The starting design is a nanobody set against a helix and neighbouring strands of its target, the PDZ domain of a probable periplasmic DegP-like serine endoprotease from Rhizobium meliloti.

Target: SLIKDGTVSRGWLGVQIQPVTKDIAESLGLSEANGALVVEPQAGSPGEKAGIKNGDVVTALNGEPVKDPRDLARRVAALRPGSTAEVTLWRS

Starting nanobody: EVQLVESGGGVVQPGGSLRLSCVASRIDIDRHHMAWYRQTPGNQRDWLATITSTDNEFYADSVKGRFTVSRDNAKNTVYLQMNSLRPEDTALYYCRDITYYYWGQGTLVTVSS

Structure prediction before any mutation:
Amino acid sequence: SLIKDGTVSRGWLGVQIQPVTKDIAESLGLSEANGALVVEPQAGSPGEKAGIKNGDVVTALNGEPVKDPRDLARRVAALRPGSTAEVTLWRS
Amino acid sequence: EVQLVESGGGVVQPGGSLRLSCVASRIDIDRHHMAWYRQTPGNQRDWLATITSTDNEFYADSVKGRFTVSRDNAKNTVYLQMNSLRPEDTALYYCRDITYYYWGQGTLVTVSS
């Protein structure tokens, strides 16, 4: 696993994400079906600039576990403008 | 449209070997998690093996030591080398792009004397 940090601007991360289903968790060796699997970071987005890549799983935001893509999107949108946020990733 | 096309299935005797190929088109599988599954009639697809975006390999217990997953990014192809085949390995074998949520159509493997 690899942990990466990044800066988020105005509640926008700019990554296309999908749920980690039980089936996906099994196939990737993940112990829990939580988080958000990154399909693709948008070019020029905060997610890309933070080093988020295809195939990463976002597991936590500011140290708090991410349940699913909706949870991640909601919490990112609630961040204060100009603040930085720590994104924790699983990367094979 | 994105396609994953499996090939290499066929009829083989117990103890034999087959190599399956999965050729991707309109999608670059470099940096994708790719996997093989199999399905028998009336059952869900069973996960067998994964090759991750960084080339780590994981295997279901039922196939460890007998099956090897690999990829050739220059050919946009994933392989499943199947050795020491048993009658219970008879199934429709599917390639899957986990990252992009795509499935192939399957290739049939029959292990029978």

Every structure and effect on binding here comes from computation, not experiment. Numbering is sequential along each chain, not by an antibody scheme, and residues are the nanobody's unless marked as the target's.

At the helix, Tyr37 and Arg96 meet target Asp23, while Trp47 covers target Glu26 and Ser27. His33 lies against target Leu28 and Gly55, CDR2 reaches target Ser92, and CDR3 runs past target Gln18 and Val39.

Problem: What does Thr99Leu do in CDR3?

Solution: It scores above the start and becomes the running best. The backbone hydrogen bond to target Gln18 remains, while packing moves from target Val39 to Leu37. Leucine's longer, nonpolar side chain probably suits this hydrophobic strand surface.

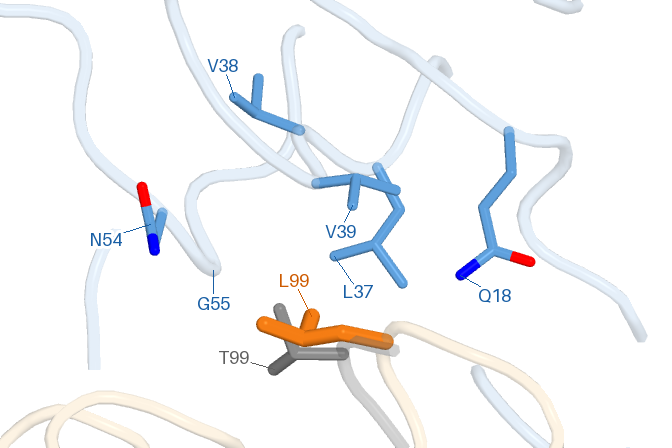
Thr99Leu near target Gln18, Leu37 and Val39, with the old side chain gray, the new orange and target residues blue. Each close-up shows one of several predicted models, with close polar atoms joined by dashes; only those that persist from model to model count as bonds in the text.

Problem: How does Arg96Thr, also in CDR3, fare?

Solution: It scores far below the running best. The salt bridge to target Asp23 disappears, threonine finds no lasting partner, and the nanobody sits differently. That charge pair may anchor its orientation.

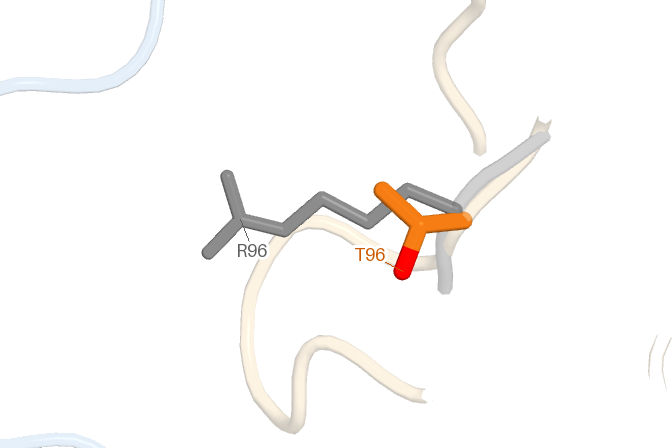
Arg96Thr, with the old binder laid onto the new pose and no target residue close enough to draw.

Problem: What follows from His33Leu, Phe58Tyr and Ile98Leu, one in each CDR?

Solution: They are expected to hurt. Positions 33 and 58 still touch target Leu28, but Leu33 cannot hydrogen-bond to target Gly55, and Leu98 only grazes the surface. Thr52 and Thr54 also lose their bonds to target Ser92. No single mutation can be blamed.

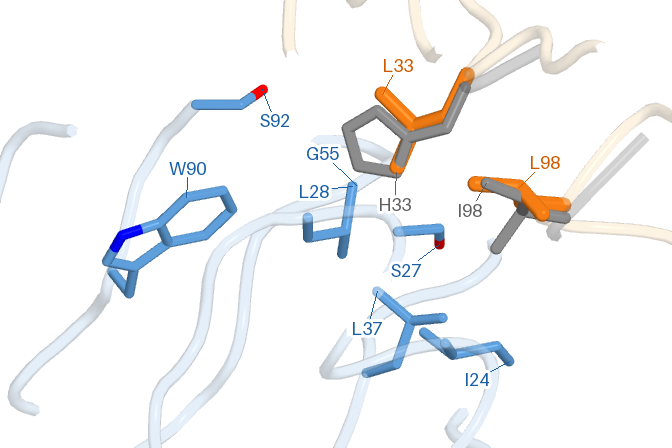
His33Leu and Ile98Leu near target Ile24, Leu28 and Gly55.

Problem: What about His33Ser in CDR1?

Solution: This step scores far below the running best, and the nanobody cannot be placed reliably. Serine is probably too short to both pack against target Leu28 and bond to the target Gly55 backbone, as histidine does.

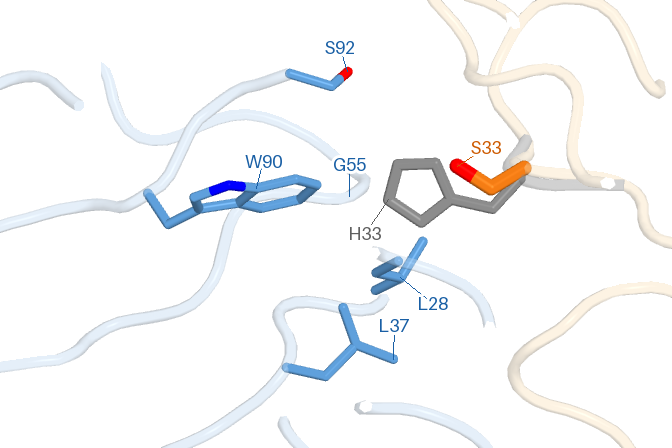
His33Ser, laid onto the earlier pose, near target Leu28 and Gly55.

Problem: How does His33Arg compare with the running best?

Solution: It is expected to hurt badly, and its placement is uncertain. Arginine can donate hydrogen bonds, but its long, charged chain may fit poorly where histidine's compact ring meets target Leu28 and Gly55.

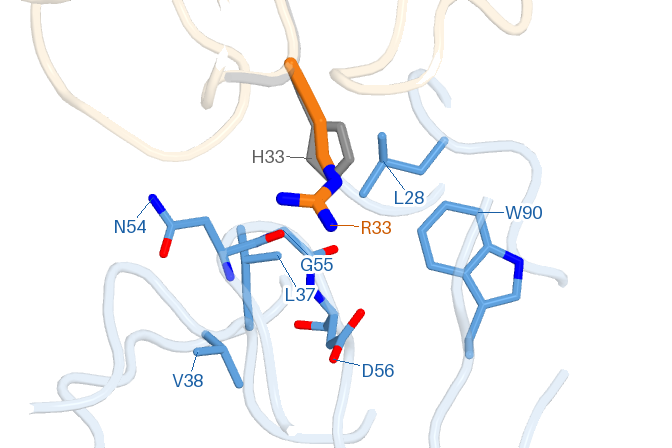
His33Arg, laid onto the earlier pose, near target Leu28, Gly55 and Asp56.

Problem: What happens when Thr52Ser in CDR2 joins Leu99Phe and Tyr101His in CDR3?

Solution: The trio scores far below the running best. The nanobody shifts, and position 52 bonds to target Asp23 instead of Ser92. Positions 99 and 101 both lose hydrogen bonds to target Gln18, and Tyr100 leaves target Val39. Phe99's packing on target Leu28, Leu37 and Gly55 apparently cannot compensate.

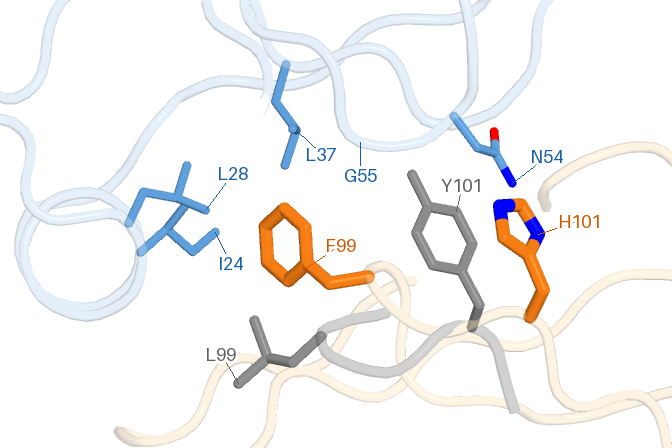
Leu99Phe and Tyr101His near target Leu28, Leu37 and Asn54, with the old binder laid onto the new pose.

Problem: What do His33Thr, Arg96Lys and Tyr101Trp do together?

Solution: They are expected to hurt greatly. The original side chains hold target Gly55, Asp23 and Gln18, respectively. Lysine keeps the positive charge, but without a dependable model of the complex the cause stays unresolved.

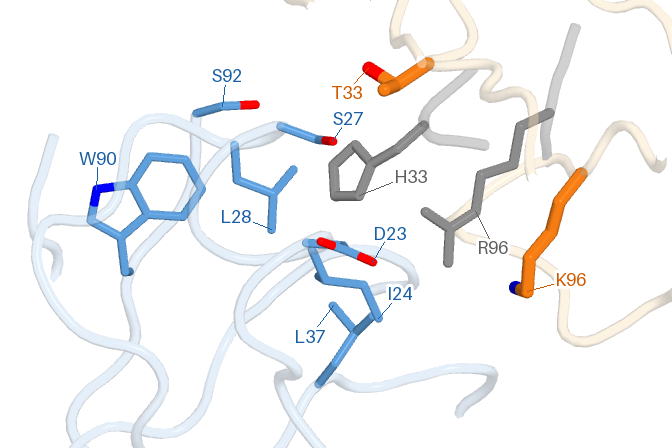
His33Thr and Arg96Lys near target Asp23 and Leu28.

Problem: What is the effect of Asn56Met in CDR2?

Solution: It scores about level with the running best and is not kept. A hydrogen bond to the target Ser92 backbone gives way to packing on that residue, seemingly an even trade.

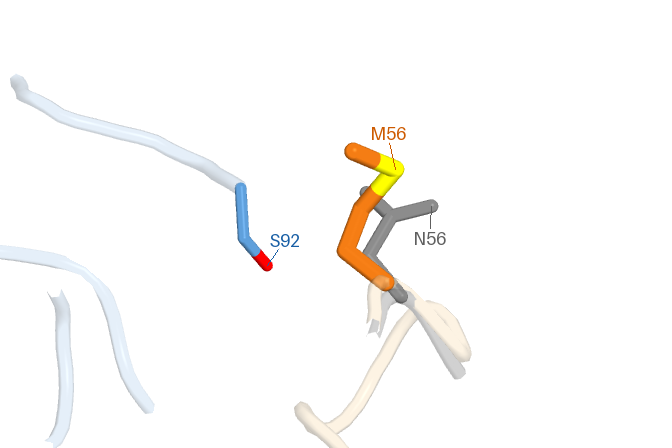
Asn56Met beside target Ser92.

Problem: How do His33Asn, Thr52Gly and Leu99Gly fare across the three CDRs?

Solution: They score far below the running best, with no trustworthy placement. The glycines remove side chains that meet target Ser92 and Leu37 and may loosen the loops, while asparagine lacks the ring that lies against target Leu28. Any of these could contribute.

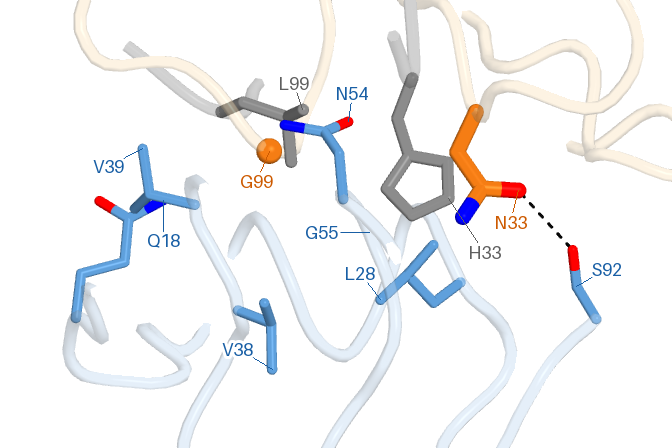
Leu99Gly and His33Asn near target Gln18, Leu28 and Gly55.

Problem: What does Arg96Trp do in CDR3?

Solution: It is expected to hurt severely, and no clear binding arrangement emerges. A bulky, neutral ring cannot form the salt bridge to target Asp23, a likely reason for the drop.

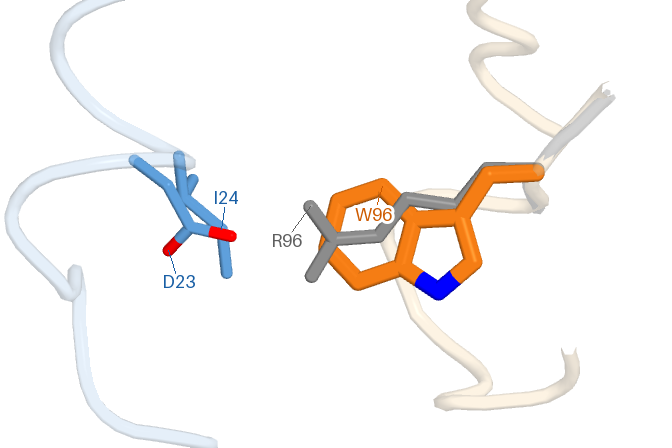
Arg96Trp, laid onto the earlier pose, near target Asp23 and Ile24.

Problem: What about Phe58Asn in CDR2?

Solution: It is expected to help and joins Leu99 in the running best. Packing on target Leu28 gives way to hydrogen bonds with the backbone of target Ser27 and Leu28. Helix ends often expose carbonyls, which may suit an amide. Elsewhere, Arg31 now touches target Lys53 but nears the like-charged target Arg91.

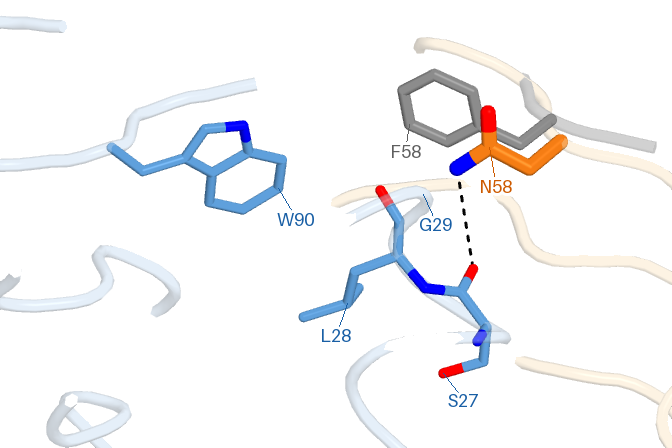
Phe58Asn near target Ser27, Leu28 and Gly29.

Problem: What follows from Ser53Ile and Asn58Leu in CDR2 with Tyr101Asp in CDR3?

Solution: This step scores above the running best, and all three are carried forward. Ile53 rests on target Asn54, which serine only brushes, and Leu58 trades the backbone bonds for packing on target Leu28. Asp101 lets go of target Gln18, Tyr100 loses its bond to target Glu40, and Arg31 leaves target Lys53 and Arg91. Added packing and less repulsion may outweigh the losses, though no mutation is isolated.

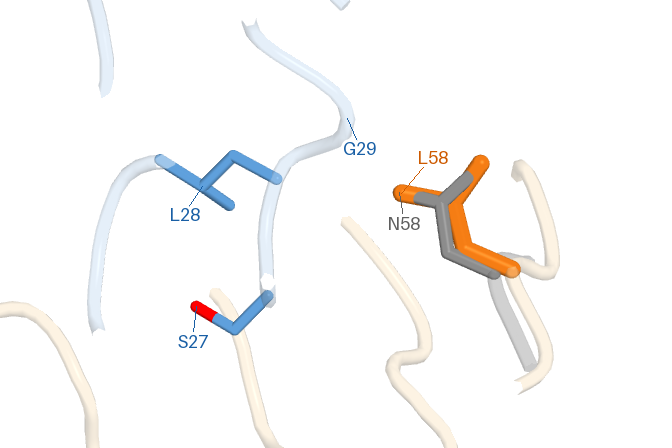
Asn58Leu near target Ser27, Leu28 and Gly29.

Problem: How do Thr52Gln in CDR2 and Leu99Asp and Tyr100Glu in CDR3 fare?

Solution: They score far below the running best and leave the placement in doubt. Carboxylates probably suit the hydrophobic target Leu37 and Val39 poorly, especially near target Glu40, although replacing threonine beside target Ser92 could also matter.

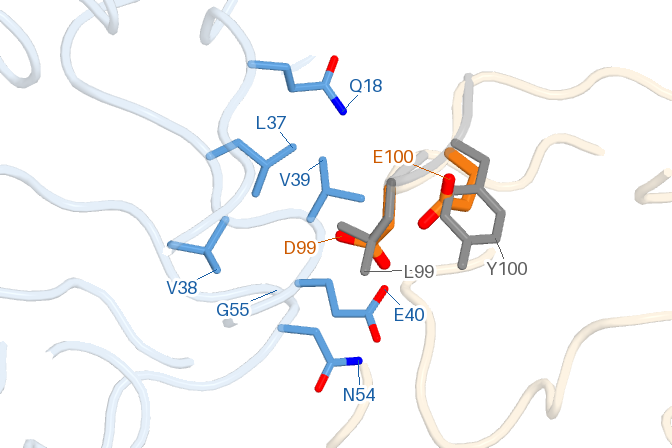
Leu99Asp and Tyr100Glu, laid onto the earlier pose, near target Leu37, Val39 and Glu40.

Problem: What is the effect of Arg96Pro?

Solution: It is expected to hurt greatly, with no reliable complex predicted. Proline may distort the CDR3 backbone, but it shares a simpler shortcoming with threonine and tryptophan: no charge to pair with target Asp23.

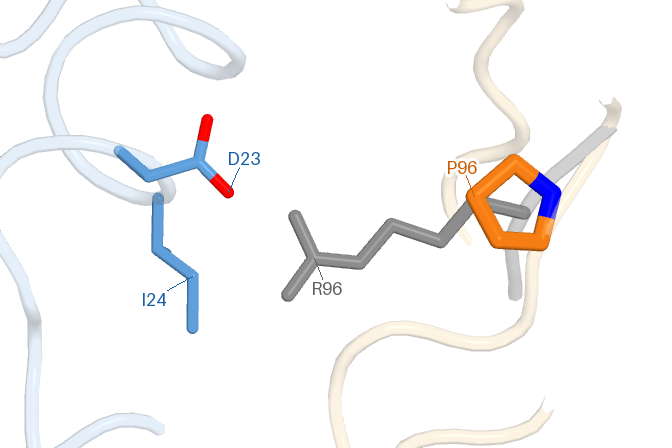
Arg96Pro, laid onto the earlier pose, near target Asp23 and Ile24.

Problem: What does Thr54Leu do in CDR2?

Solution: It scores about the same, so the running best stands. Leucine keeps the packing on target Ser92 without threonine's hydrogen bonds. Asn56 gains a bond to that residue's backbone, perhaps compensating, while Ile98 loses its backbone bond to target Gln18.

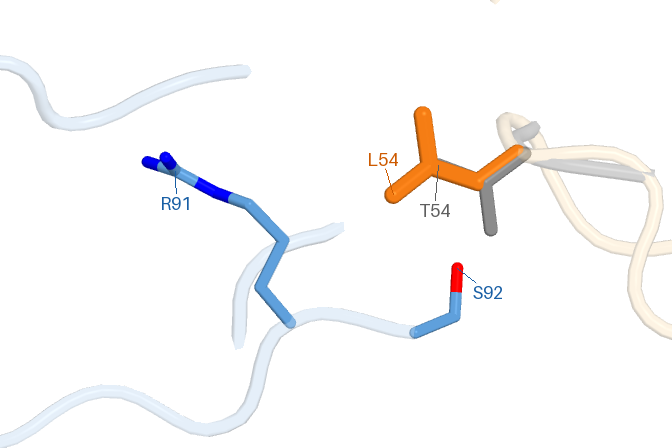
Thr54Leu near target Arg91 and Ser92.

Problem: How does Ile98His fare in CDR3?

Solution: It scores below the running best. Histidine keeps the backbone bond to target Gln18, bonds to target Ser27 and packs on target Leu28 instead of Ile24, while Leu99 gains target Val39. The added contacts do not explain the drop; perhaps nonpolar packing on target Ile24 matters more.

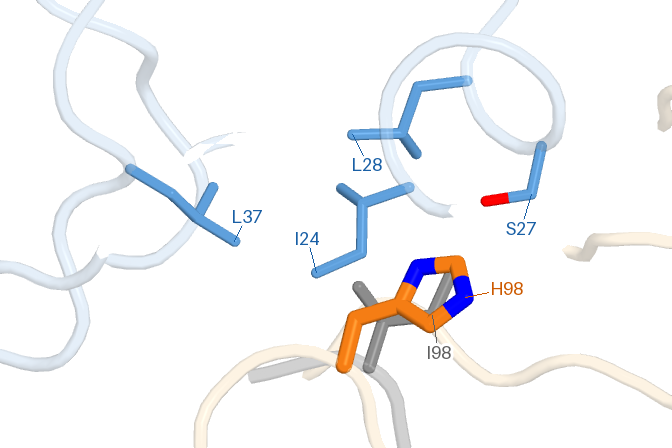
Ile98His near target Ile24, Ser27 and Leu28.

Problem: What does His33Leu do alone?

Solution: It is expected to hurt. Leucine keeps target Leu28 but loses target Gly55, and Thr52 and Thr54 again lose hydrogen bonds to target Ser92. Histidine may therefore help position CDR2 as well as making its own bond.

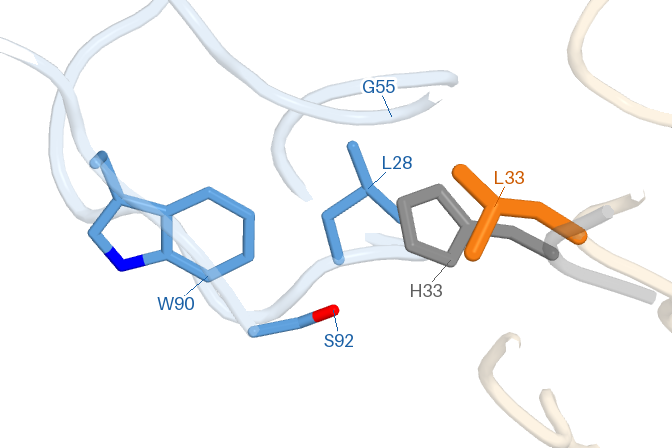
His33Leu near target Leu28, Gly55 and Ser92.

Problem: What happens with Leu58Thr in CDR2 plus Leu99Phe and Tyr100Gly in CDR3?

Solution: The combination scores far below the running best. Thr58 swaps packing on target Leu28 for a bond to the target Ser27 backbone. The backbone bond to target Gln18 passes from position 99 to Gly100, and Phe99 takes over target Val39. This rearrangement may be costly, but the contacts do not clearly explain so large a fall.

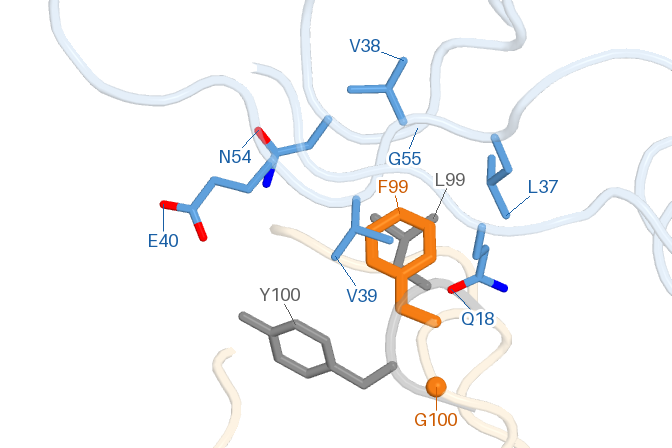
Leu99Phe and Tyr100Gly near target Gln18, Leu37 and Val39.

Problem: What about Tyr100Phe in CDR3?

Solution: It is expected to make little difference, and tyrosine stays. Either ring rests on target Val39, so the hydroxyl, no longer bonded to target Glu40, seems dispensable.

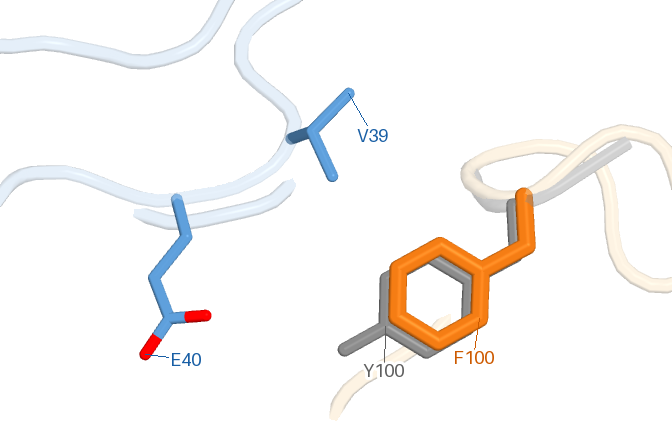
Tyr100Phe near target Val39 and Glu40.

The overall best design differs from the start by Ser53Ile, Phe58Leu, Thr99Leu and Tyr101Asp. It scores far above the start, and its interface is predicted with confidence.

Final nanobody: EVQLVESGGGVVQPGGSLRLSCVASRIDIDRHHMAWYRQTPGNQRDWLATITITDNELYADSVKGRFTVSRDNAKNTVYLQMNSLRPEDTALYYCRDILYDYWGQGTLVTVSS

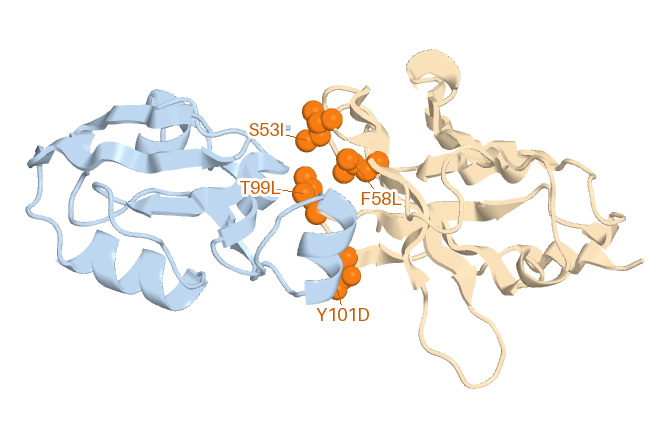
The final complex, target pale blue and binder pale orange, with side chains that differ from the start as orange spheres.

Against this target, the predictions favor Arg96 paired with target Asp23, and His33 packed on target Leu28 while bonding to the target Gly55 backbone. Every replacement tried at either position scores lower. In CDR3 they favor Ile98, Leu99 and an aromatic ring at 100 over target Ile24, Leu37 and Val39, with backbone bonds to target Gln18.

CDR2 looks more tolerant. Thr52 holds target Ser92, positions 54 and 56 each accept a nonpolar side chain, and position 58 does well with asparagine or, alongside Ile53 and Asp101, leucine. The predictions argue against histidine at 98 and, on the weaker evidence of combined mutations, against phenylalanine at 99 and acidic residues or glycine at 99 and 100.